# Substitutions in a nanobody against galactoside O-acetyltransferase

The target is galactoside O-acetyltransferase from Bacillota.

Target sequence: MIGSNFFNLFIRGYNLYLKKVDPIKYAQKIGVSLGTQCRLNGSPEWGSEPWLIQIGNHTEISFDCAFITHDGATWVFREEPRYSKVLRYGKIIIGNNCFIGARSTILPGVTIGDNSIIGAESLVTKDIPAGEIWGGIPARYIGTTTDFAEKCLKETPLYDEKQIKINRRQEIERILNIDCGKEKNSQKVEK

Starting nanobody (VHH), numbered sequentially along the chain: DVQLVESGGGLVQPGGSLRLSCAASGFNVRAYAMGWFRQAPGKEREFIGAINWSGSETYYAVSEKGRFTISRDNSKNTLYLQMNSLRPEDTAVYYCAAGMFFGNKFLESYVKYWGQGTLVTVSS

Folding the sequences together gives this model.
Amino acid sequence: MIGSNFFNLFIRGYNLYLKKVDPIKYAQKIGVSLGTQCRLNGSPEWGSEPWLIQIGNHTEISFDCAFITHDGATWVFREEPRYSKVLRYGKIIIGNNCFIGARSTILPGVTIGDNSIIGAESLVTKDIPAGEIWGGIPARYIGTTTDFAEKCLKETPLYDEKQIKINRRQEIERILNIDCGKEKNSQKVEK
Amino acid sequence: DVQLVESGGGLVQPGGSLRLSCAASGFNVRAYAMGWFRQAPGKEREFIGAINWSGSETYYAVSEKGRFTISRDNSKNTLYLQMNSLRPEDTAVYYCAAGMFFGNKFLESYVKYWGQGTLVTVSS
Repeated sequence: MIGSNFFNLFIRGYNLYLKKVDPIKYAQKIGVSLGTQCRLNGSPEWGSEPWLIQIGNHTEISFDCAFITHDGATWVFREEPRYSKVLRYGKIIIGNNCFIGARSTILPGVTIGDNSIIGAESLVTKDIPAGEIWGGIPARYIGTTTDFAEKCLKETPLYDEKQIKINRRQEIERILNIDCGKEKNSQKVEK
Repeated sequence: DVQLVESGGGLVQPGGSLRLSCAASGFNVRAYAMGWFRQAPGKEREFIGAINWSGSETYYAVSEKGRFTISRDNSKNTLYLQMNSLRPEDTAVYYCAAGMFFGNKFLESYVKYWGQGTLVTVSS
């Protein structure tokens, strides 16, 4: 018999599909506030209170990130009469033009300022000033976004802009000196 | 403890000037845009203006352009509102706010911290 169980399975299937193919639309459906031009690489774990999460414009969140909007550790004591009514929720705000590195976790109450970068595998426990790079467990200051941009500019090798598009693998191997570097750096393997 | 504490309110004559200050403590102000709102008796709270985290860009409500100036000093964790050419209509409680821009707007829904307010009365 096709009834409410079939429609519930259909709705559940649609939500799983949406989460995979359009994670931005899924996030908005469950209450996450997202600005324009955002990029989600997969679907983050949005936690129990996704409506407490606000993300600005042009922000990218890499894969396997998690957002924690309440402190579940109250479980340890909240059945005791003295503590039975405690609550610990926190709004999470991520600014504009940010990058959140893969597998990072953002704790309740954290605000990440505009133009900030969070390194991969980070636990963000504190507010991040705008224009700064933080990383680690727990996340600590690494530098400024501007200094990183200048470092990237200095360290970018000469490359062929057409070849990086049409022969991507070959050009990447060339600029990393993999073909030539093996001959130069592998002279130890002579007979 | 997070606090936003406004000061500098009081009674001023029409045509006069006041400088409001908002001292921030207990959080990193450099993560936030900041702004000023006001609420006159019996009216809804209205936006006055906001300033980005560095102080390099300011945005004002159209009605307040030219009379009010917002600035911030991140070394002192302080936001300022300079009000000139005051009118009786400017009588209100003035609130400091810390939050985030969404696009080019400083929405109340994105305000994370509010001050308790300071009363400005413009009367002869």

All structures and outcomes here are computed by a predictive model, not measured in an assay.

## 1. G103D

In the G103D mutant, predicted recognition of the target is improved over the starting design. The binder's Gly103, in CDR3, only grazes target Asn57, whereas aspartate forms a hydrogen bond to it. A carboxylate is a natural partner for an asparagine amide, so this bond probably contributes. The neighbouring binder residue Phe102 also gains contact with target Gln54. This mutant becomes the parent sequence, the base for further substitutions.

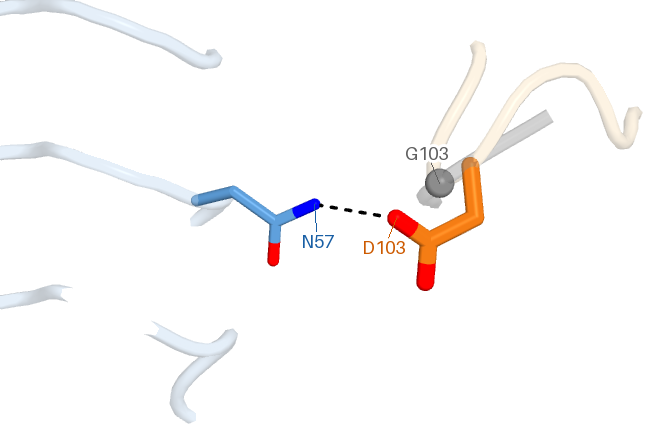
G103D beside target Asn57, with the old side chain in gray, the new one in orange and the target in blue. The close-ups each come from a single predicted structure, whose polar contacts are dashed; some don't hold up in repeat predictions, and the text doesn't count them.

## 2. K112G

K112G in the binder is expected to lower affinity for the target sharply. In the parent sequence, CDR3 residue Lys112 rests against target Ile93 and hydrogen-bonds to target Thr111 and the backbone of target Gly109. Glycine has no side chain to do either job, and the mutant cannot be placed reliably on the target. Lys112 stays.

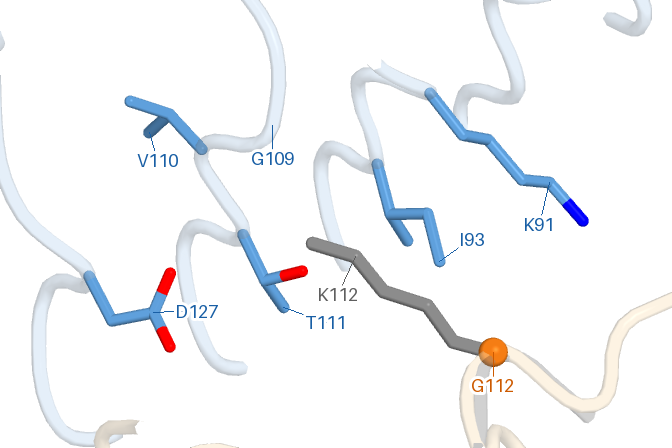
K112G laid onto the parent's pose, near target Ile93, Gly109, Thr111 and Asp127.

## 3. W53A

The binder is altered by W53A, and its modelled grip on the target tightens. Trp53 in CDR2 lies against target Ala130, which the much smaller alanine scarcely reaches. The contacts do not explain the gain, though the bulky indole may have been awkward to accommodate. W53A joins G103D in the parent sequence.

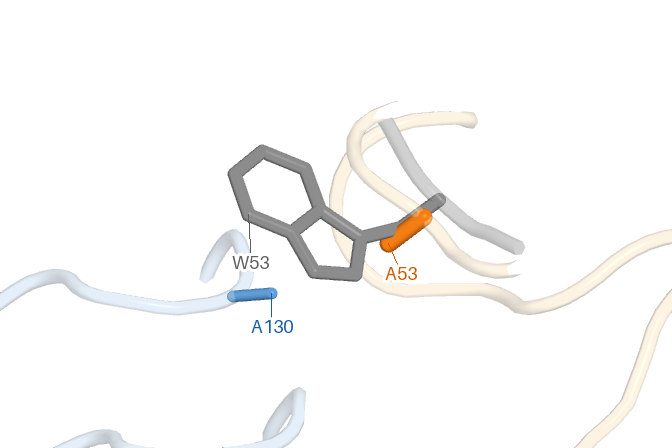
W53A beside target Ala130.

## 4. R30H

The R30H substitution severely compromises predicted affinity. Arg30 in CDR1 leans on target Pro129, forms a salt bridge with target Glu132 and shares a backbone-to-backbone hydrogen bond with target Ala130. Histidine keeps only the backbone bond, and binder Phe102 also loses contact with target Asn96. Being shorter and mostly uncharged, histidine probably cannot stand in for arginine as a partner for the glutamate. The parent sequence is retained.

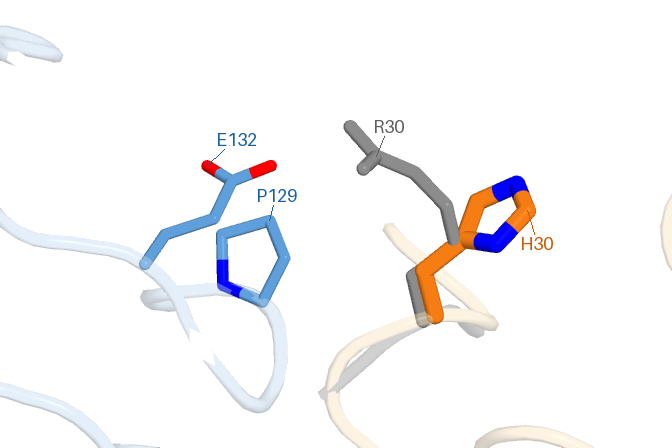
R30H with target Pro129 and Glu132.

## 5. N28R

In the N28R mutant, computed recognition of the target is far poorer than in the parent sequence. Asn28 in CDR1 makes only glancing contact with target Asp127 and Pro129. Arginine might seem a good match for the nearby aspartate, yet no dependable binding mode emerges. The light contacts of asparagine do not account for so large a loss. Asn28 is kept.

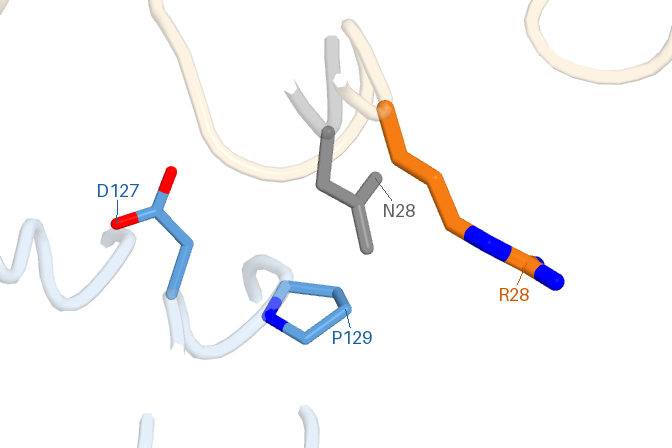
N28R near target Asp127 and Pro129.

## 6. K112H

K112H in the binder is expected to lower affinity greatly. Lysine offers a flexible hydrocarbon stem to target Ile93 and an amino group for hydrogen bonds to target Gly109 and Thr111. With histidine, the binder's position becomes uncertain. Histidine can also donate hydrogen bonds, but its short, rigid ring probably cannot span the same partners. The substitution is set aside.

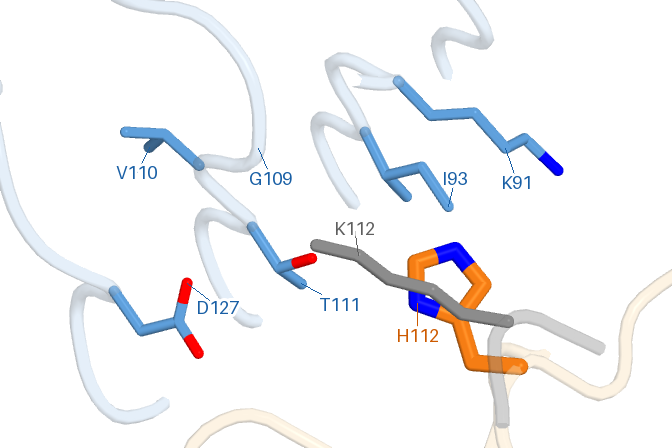
K112H among target Ile93, Gly109, Thr111 and Asp127.

## 7. K112D

The binder is altered by K112D, and its predicted grip is much loosened. No convincing complex is modelled in place of the one where lysine meets target Ile93, Gly109 and Thr111. Aspartate is short, cannot donate lysine's hydrogen bonds and may be repelled by nearby target Asp127. Since glycine and histidine also fare badly, the simplest inference is that the loss of lysine's own contacts matters most. Lys112 remains.

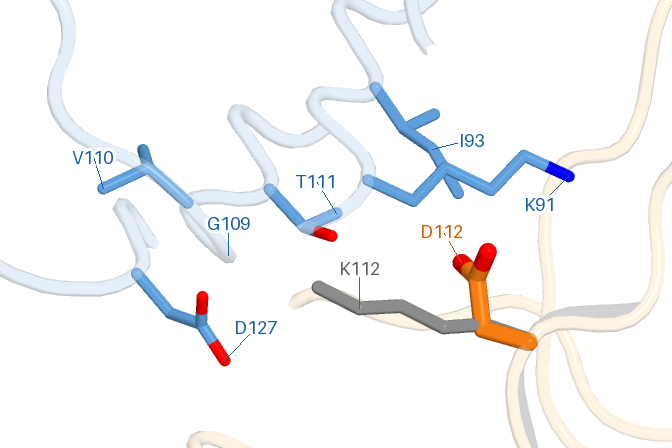
K112D superimposed on the parent's pose, with target Ile93, Gly109, Thr111 and Asp127.

## 8. F102E

The F102E substitution heavily compromises modelled affinity. Phe102 in CDR3 spreads its ring across target Gln54, Ile55, Gly56 and Asn96, while the glutamate mutant finds no well-defined position. A flat, nonpolar ring can cover such a surface cheaply, whereas a carboxylate would probably have to shed water with no positive partner among these residues. The parent sequence keeps Phe102.

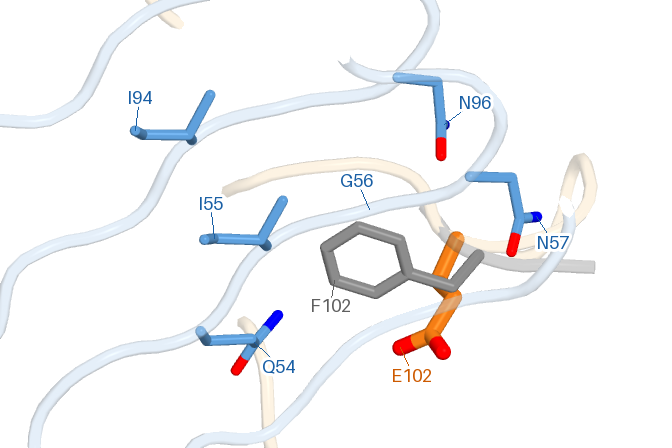
F102E with target Gln54, Ile55, Gly56 and Asn96.

## 9. Y32K

In the Y32K mutant, predicted recognition is much poorer than in the parent sequence. Tyr32 in CDR1 both presses against and hydrogen-bonds to target Thr111 and Asp127. Lysine could in principle pair with that aspartate, but the mutant yields no trustworthy arrangement. The site seems to need tyrosine's combination of a broad ring and a firmly positioned hydroxyl, so Tyr32 stays.

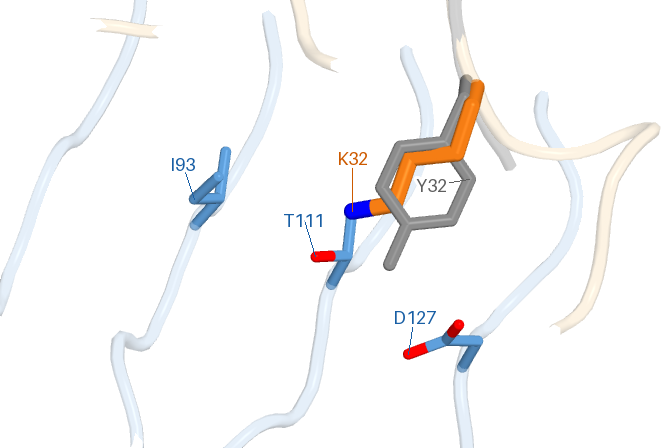
Y32K laid onto the parent's pose, beside target Ile93, Thr111 and Asp127.

## 10. R30E

R30E in the binder is expected to lower affinity steeply. It puts a negative charge where arginine pairs with target Glu132 and covers target Pro129, and the binder is no longer docked with any certainty. Repulsion may add to the damage, but the histidine result suggests that losing arginine's side-chain contacts is already costly. Arg30 is retained.

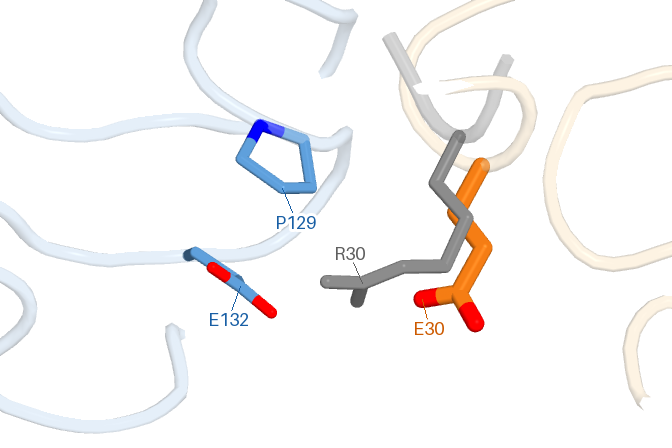
R30E near target Pro129 and Glu132.

## 11. A31M

The binder is altered by A31M, and its computed grip slackens greatly. Ala31 in CDR1 brushes target Thr111, Gly113 and the loop from Asp127 to Ala130. The methionine mutant has no reliable fit. Light contacts on several sides can signal a confined space, and a longer side chain probably crowds these target loops. Ala31 stays in the parent sequence.

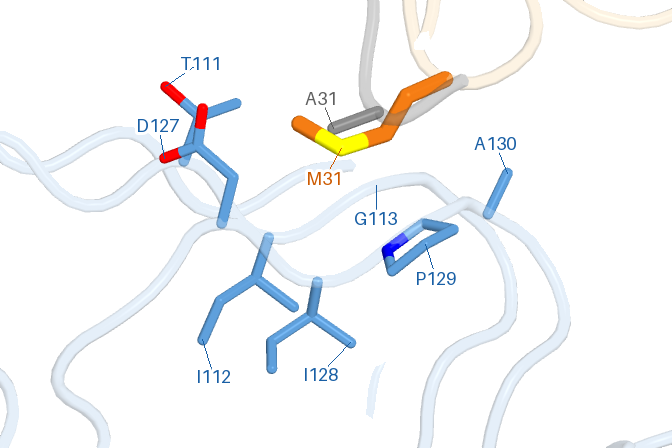
A31M among target Thr111, Gly113 and Asp127 through Ala130.

## 12. M100H

The M100H substitution strongly compromises expected affinity. Met100 in CDR3 nestles against target Ile93 and Gly113, and with histidine the model cannot settle on a binding geometry. Methionine is flexible and nonpolar, a good match for isoleucine, while the stiffer, more polar imidazole probably fits this patch less well. Met100 is kept.

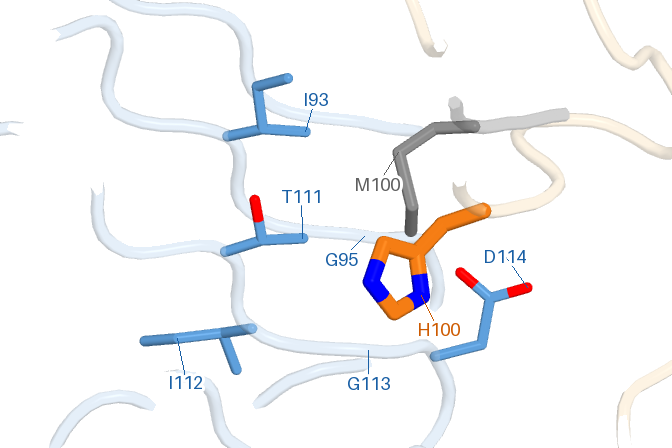
M100H with target Ile93, Gly95, Thr111 and Gly113.

## 13. F101I

In the F101I mutant, modelled recognition of the target is improved over the parent sequence. Phe101 in CDR3 makes a backbone hydrogen bond to target Asn96, and isoleucine makes the same bond, so the contacts leave the gain unexplained. One possibility is that the branched side chain favors a loop shape suited to binding. F101I is carried forward with W53A and G103D.

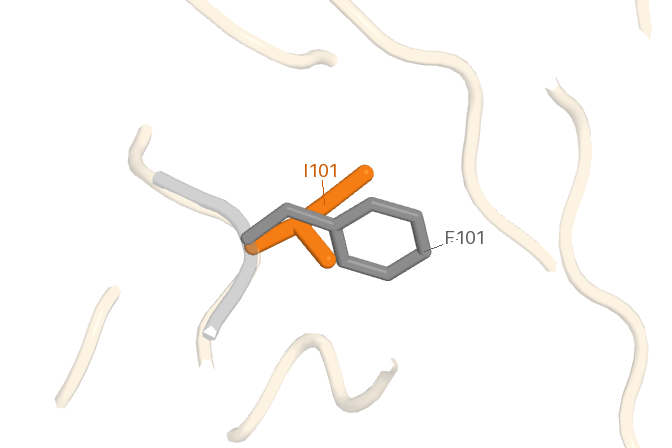
F101I in close-up, with no target residue near enough to be drawn.

## 14. F102D

F102D in the binder is expected to lower affinity by a wide margin. In the current parent sequence, Phe102 lies over target Gly35 and Gly56, where the absence of side chains lets a ring approach the backbone. With aspartate, the placement of the binder is doubtful. As with glutamate, the likely cost is trading a broad nonpolar surface for a charge that prefers water. Phe102 remains.

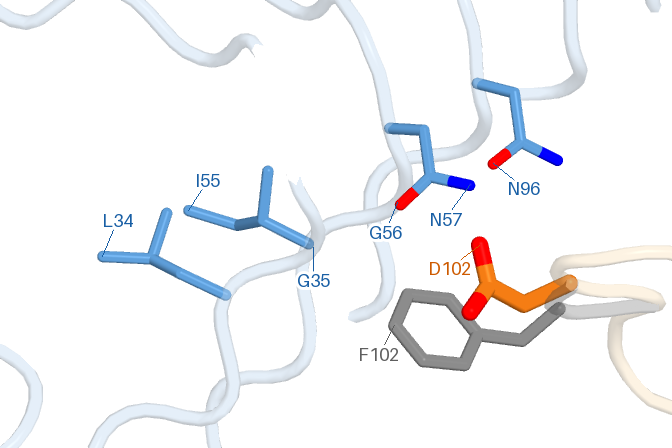
F102D superimposed on the parent's pose, near target Gly35, Ile55, Gly56 and Asn96.

## 15. Y110F

The binder is altered by Y110F, and its predicted grip stays about as it was. Tyr110 in CDR3 only skims target Gln54, and phenylalanine does likewise. The two differ by a single hydroxyl, which therefore seems to contribute little in this parent. With no clear advantage, the substitution is not carried forward.

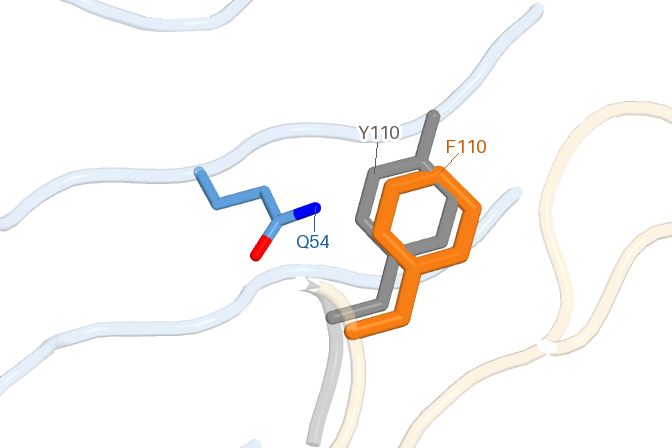
Y110F beside target Gln54.

## 16. Y32D

The Y32D substitution badly compromises computed affinity. It removes the ring and hydroxyl with which binder Tyr32 engages target Thr111 and Asp127, and no credible complex results. Aspartate may also repel the target's aspartate. However, lysine causes a large loss here too, which points to the missing tyrosine more than to the sign of the charge. The parent sequence is unchanged.

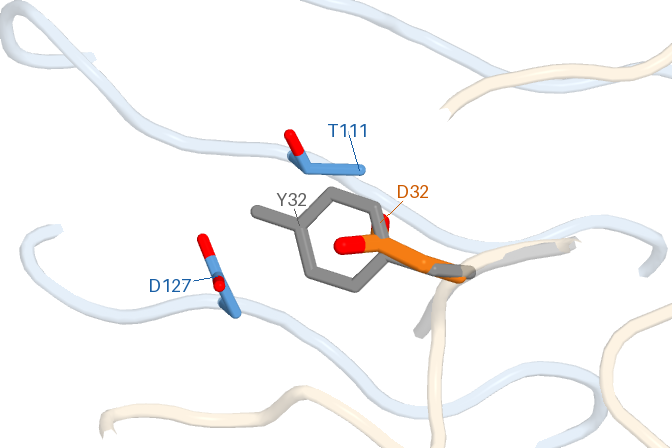
Y32D laid onto the parent's pose, with target Thr111 and Asp127.

## 17. S109W

In the S109W mutant, predicted recognition is far poorer than in the parent sequence. Binder Ser109, in CDR3, makes a backbone hydrogen bond to target Lys91. Tryptophan keeps it and adds packing against target Leu52 and Lys91. Elsewhere, binder Asn28 and Ala31 gain contact with target Pro129, and binder Met100 with target Thr111.

However, binder Arg30 loses its hold on target Pro129, Ala130 and Glu132, including the salt bridge. The large ring probably shifts the binder, and the new contacts do not appear to repay that loss. Ser109 stays.

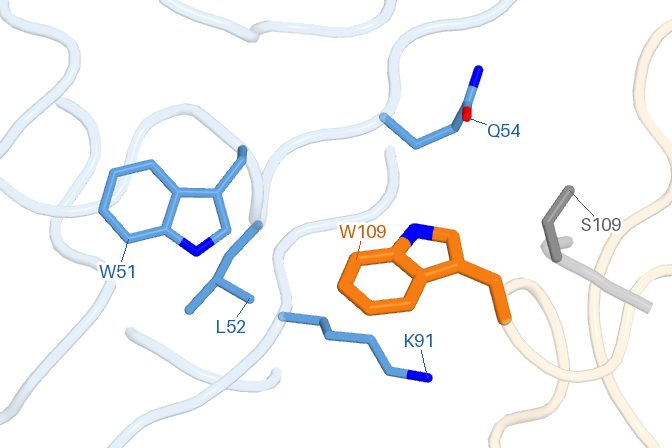
S109W with target Trp51, Leu52, Gln54 and Lys91.

## The final design and what the target wants

The best design of the series is W53A/F101I/G103D. It is predicted to bind far better than the starting nanobody, with moderate confidence in the modelled interface.

Final sequence: DVQLVESGGGLVQPGGSLRLSCAASGFNVRAYAMGWFRQAPGKEREFIGAINASGSETYYAVSEKGRFTISRDNSKNTLYLQMNSLRPEDTAVYYCAAGMIFDNKFLESYVKYWGQGTLVTVSS

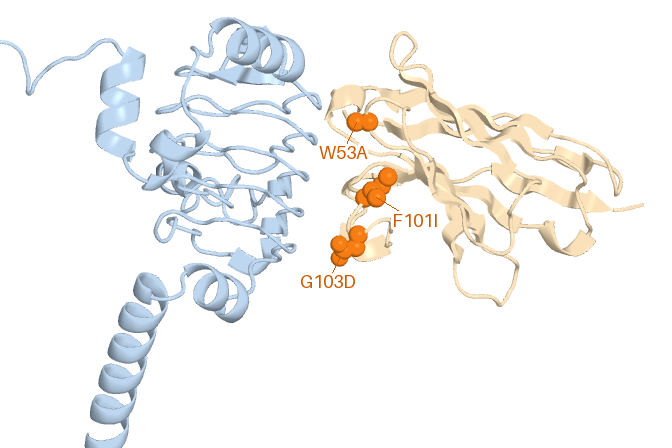
The final complex, with the target in pale blue, the binder in pale orange and side chains that differ from the start as orange spheres.

The predictions favor an interface carried by CDR1 and CDR3. In CDR1, they favor a long, positive arginine at position 30 to reach target Glu132, a small alanine at 31, and a tyrosine at 32 whose ring and hydroxyl meet target Thr111 and Asp127.

In CDR3, they favor flexible, nonpolar Met100 against target Ile93, aromatic Phe102 over target Gly35 and Gly56, and Asp103 as a hydrogen-bond partner for target Asn57. Binder Lys112 supplies both packing and hydrogen bonds, and none of the three replacements tried comes close. Binder positions 101 and 109 make backbone hydrogen bonds, yet their side chains still matter: isoleucine is preferred to phenylalanine at 101, and serine to tryptophan at 109. At the fringe of the interface, alanine is favored over tryptophan at binder position 53, and the hydroxyl of binder Tyr110 appears dispensable.

The predictions argue against replacing the binder's Tyr32 with a charged residue, Phe102 with an acid or Met100 with a polar ring, and against the larger side chains tried at positions 28, 31 and 109. Above all, they favor keeping the contacts of binder Arg30, Tyr32 and Lys112 intact, even when a substitution offers extra packing elsewhere.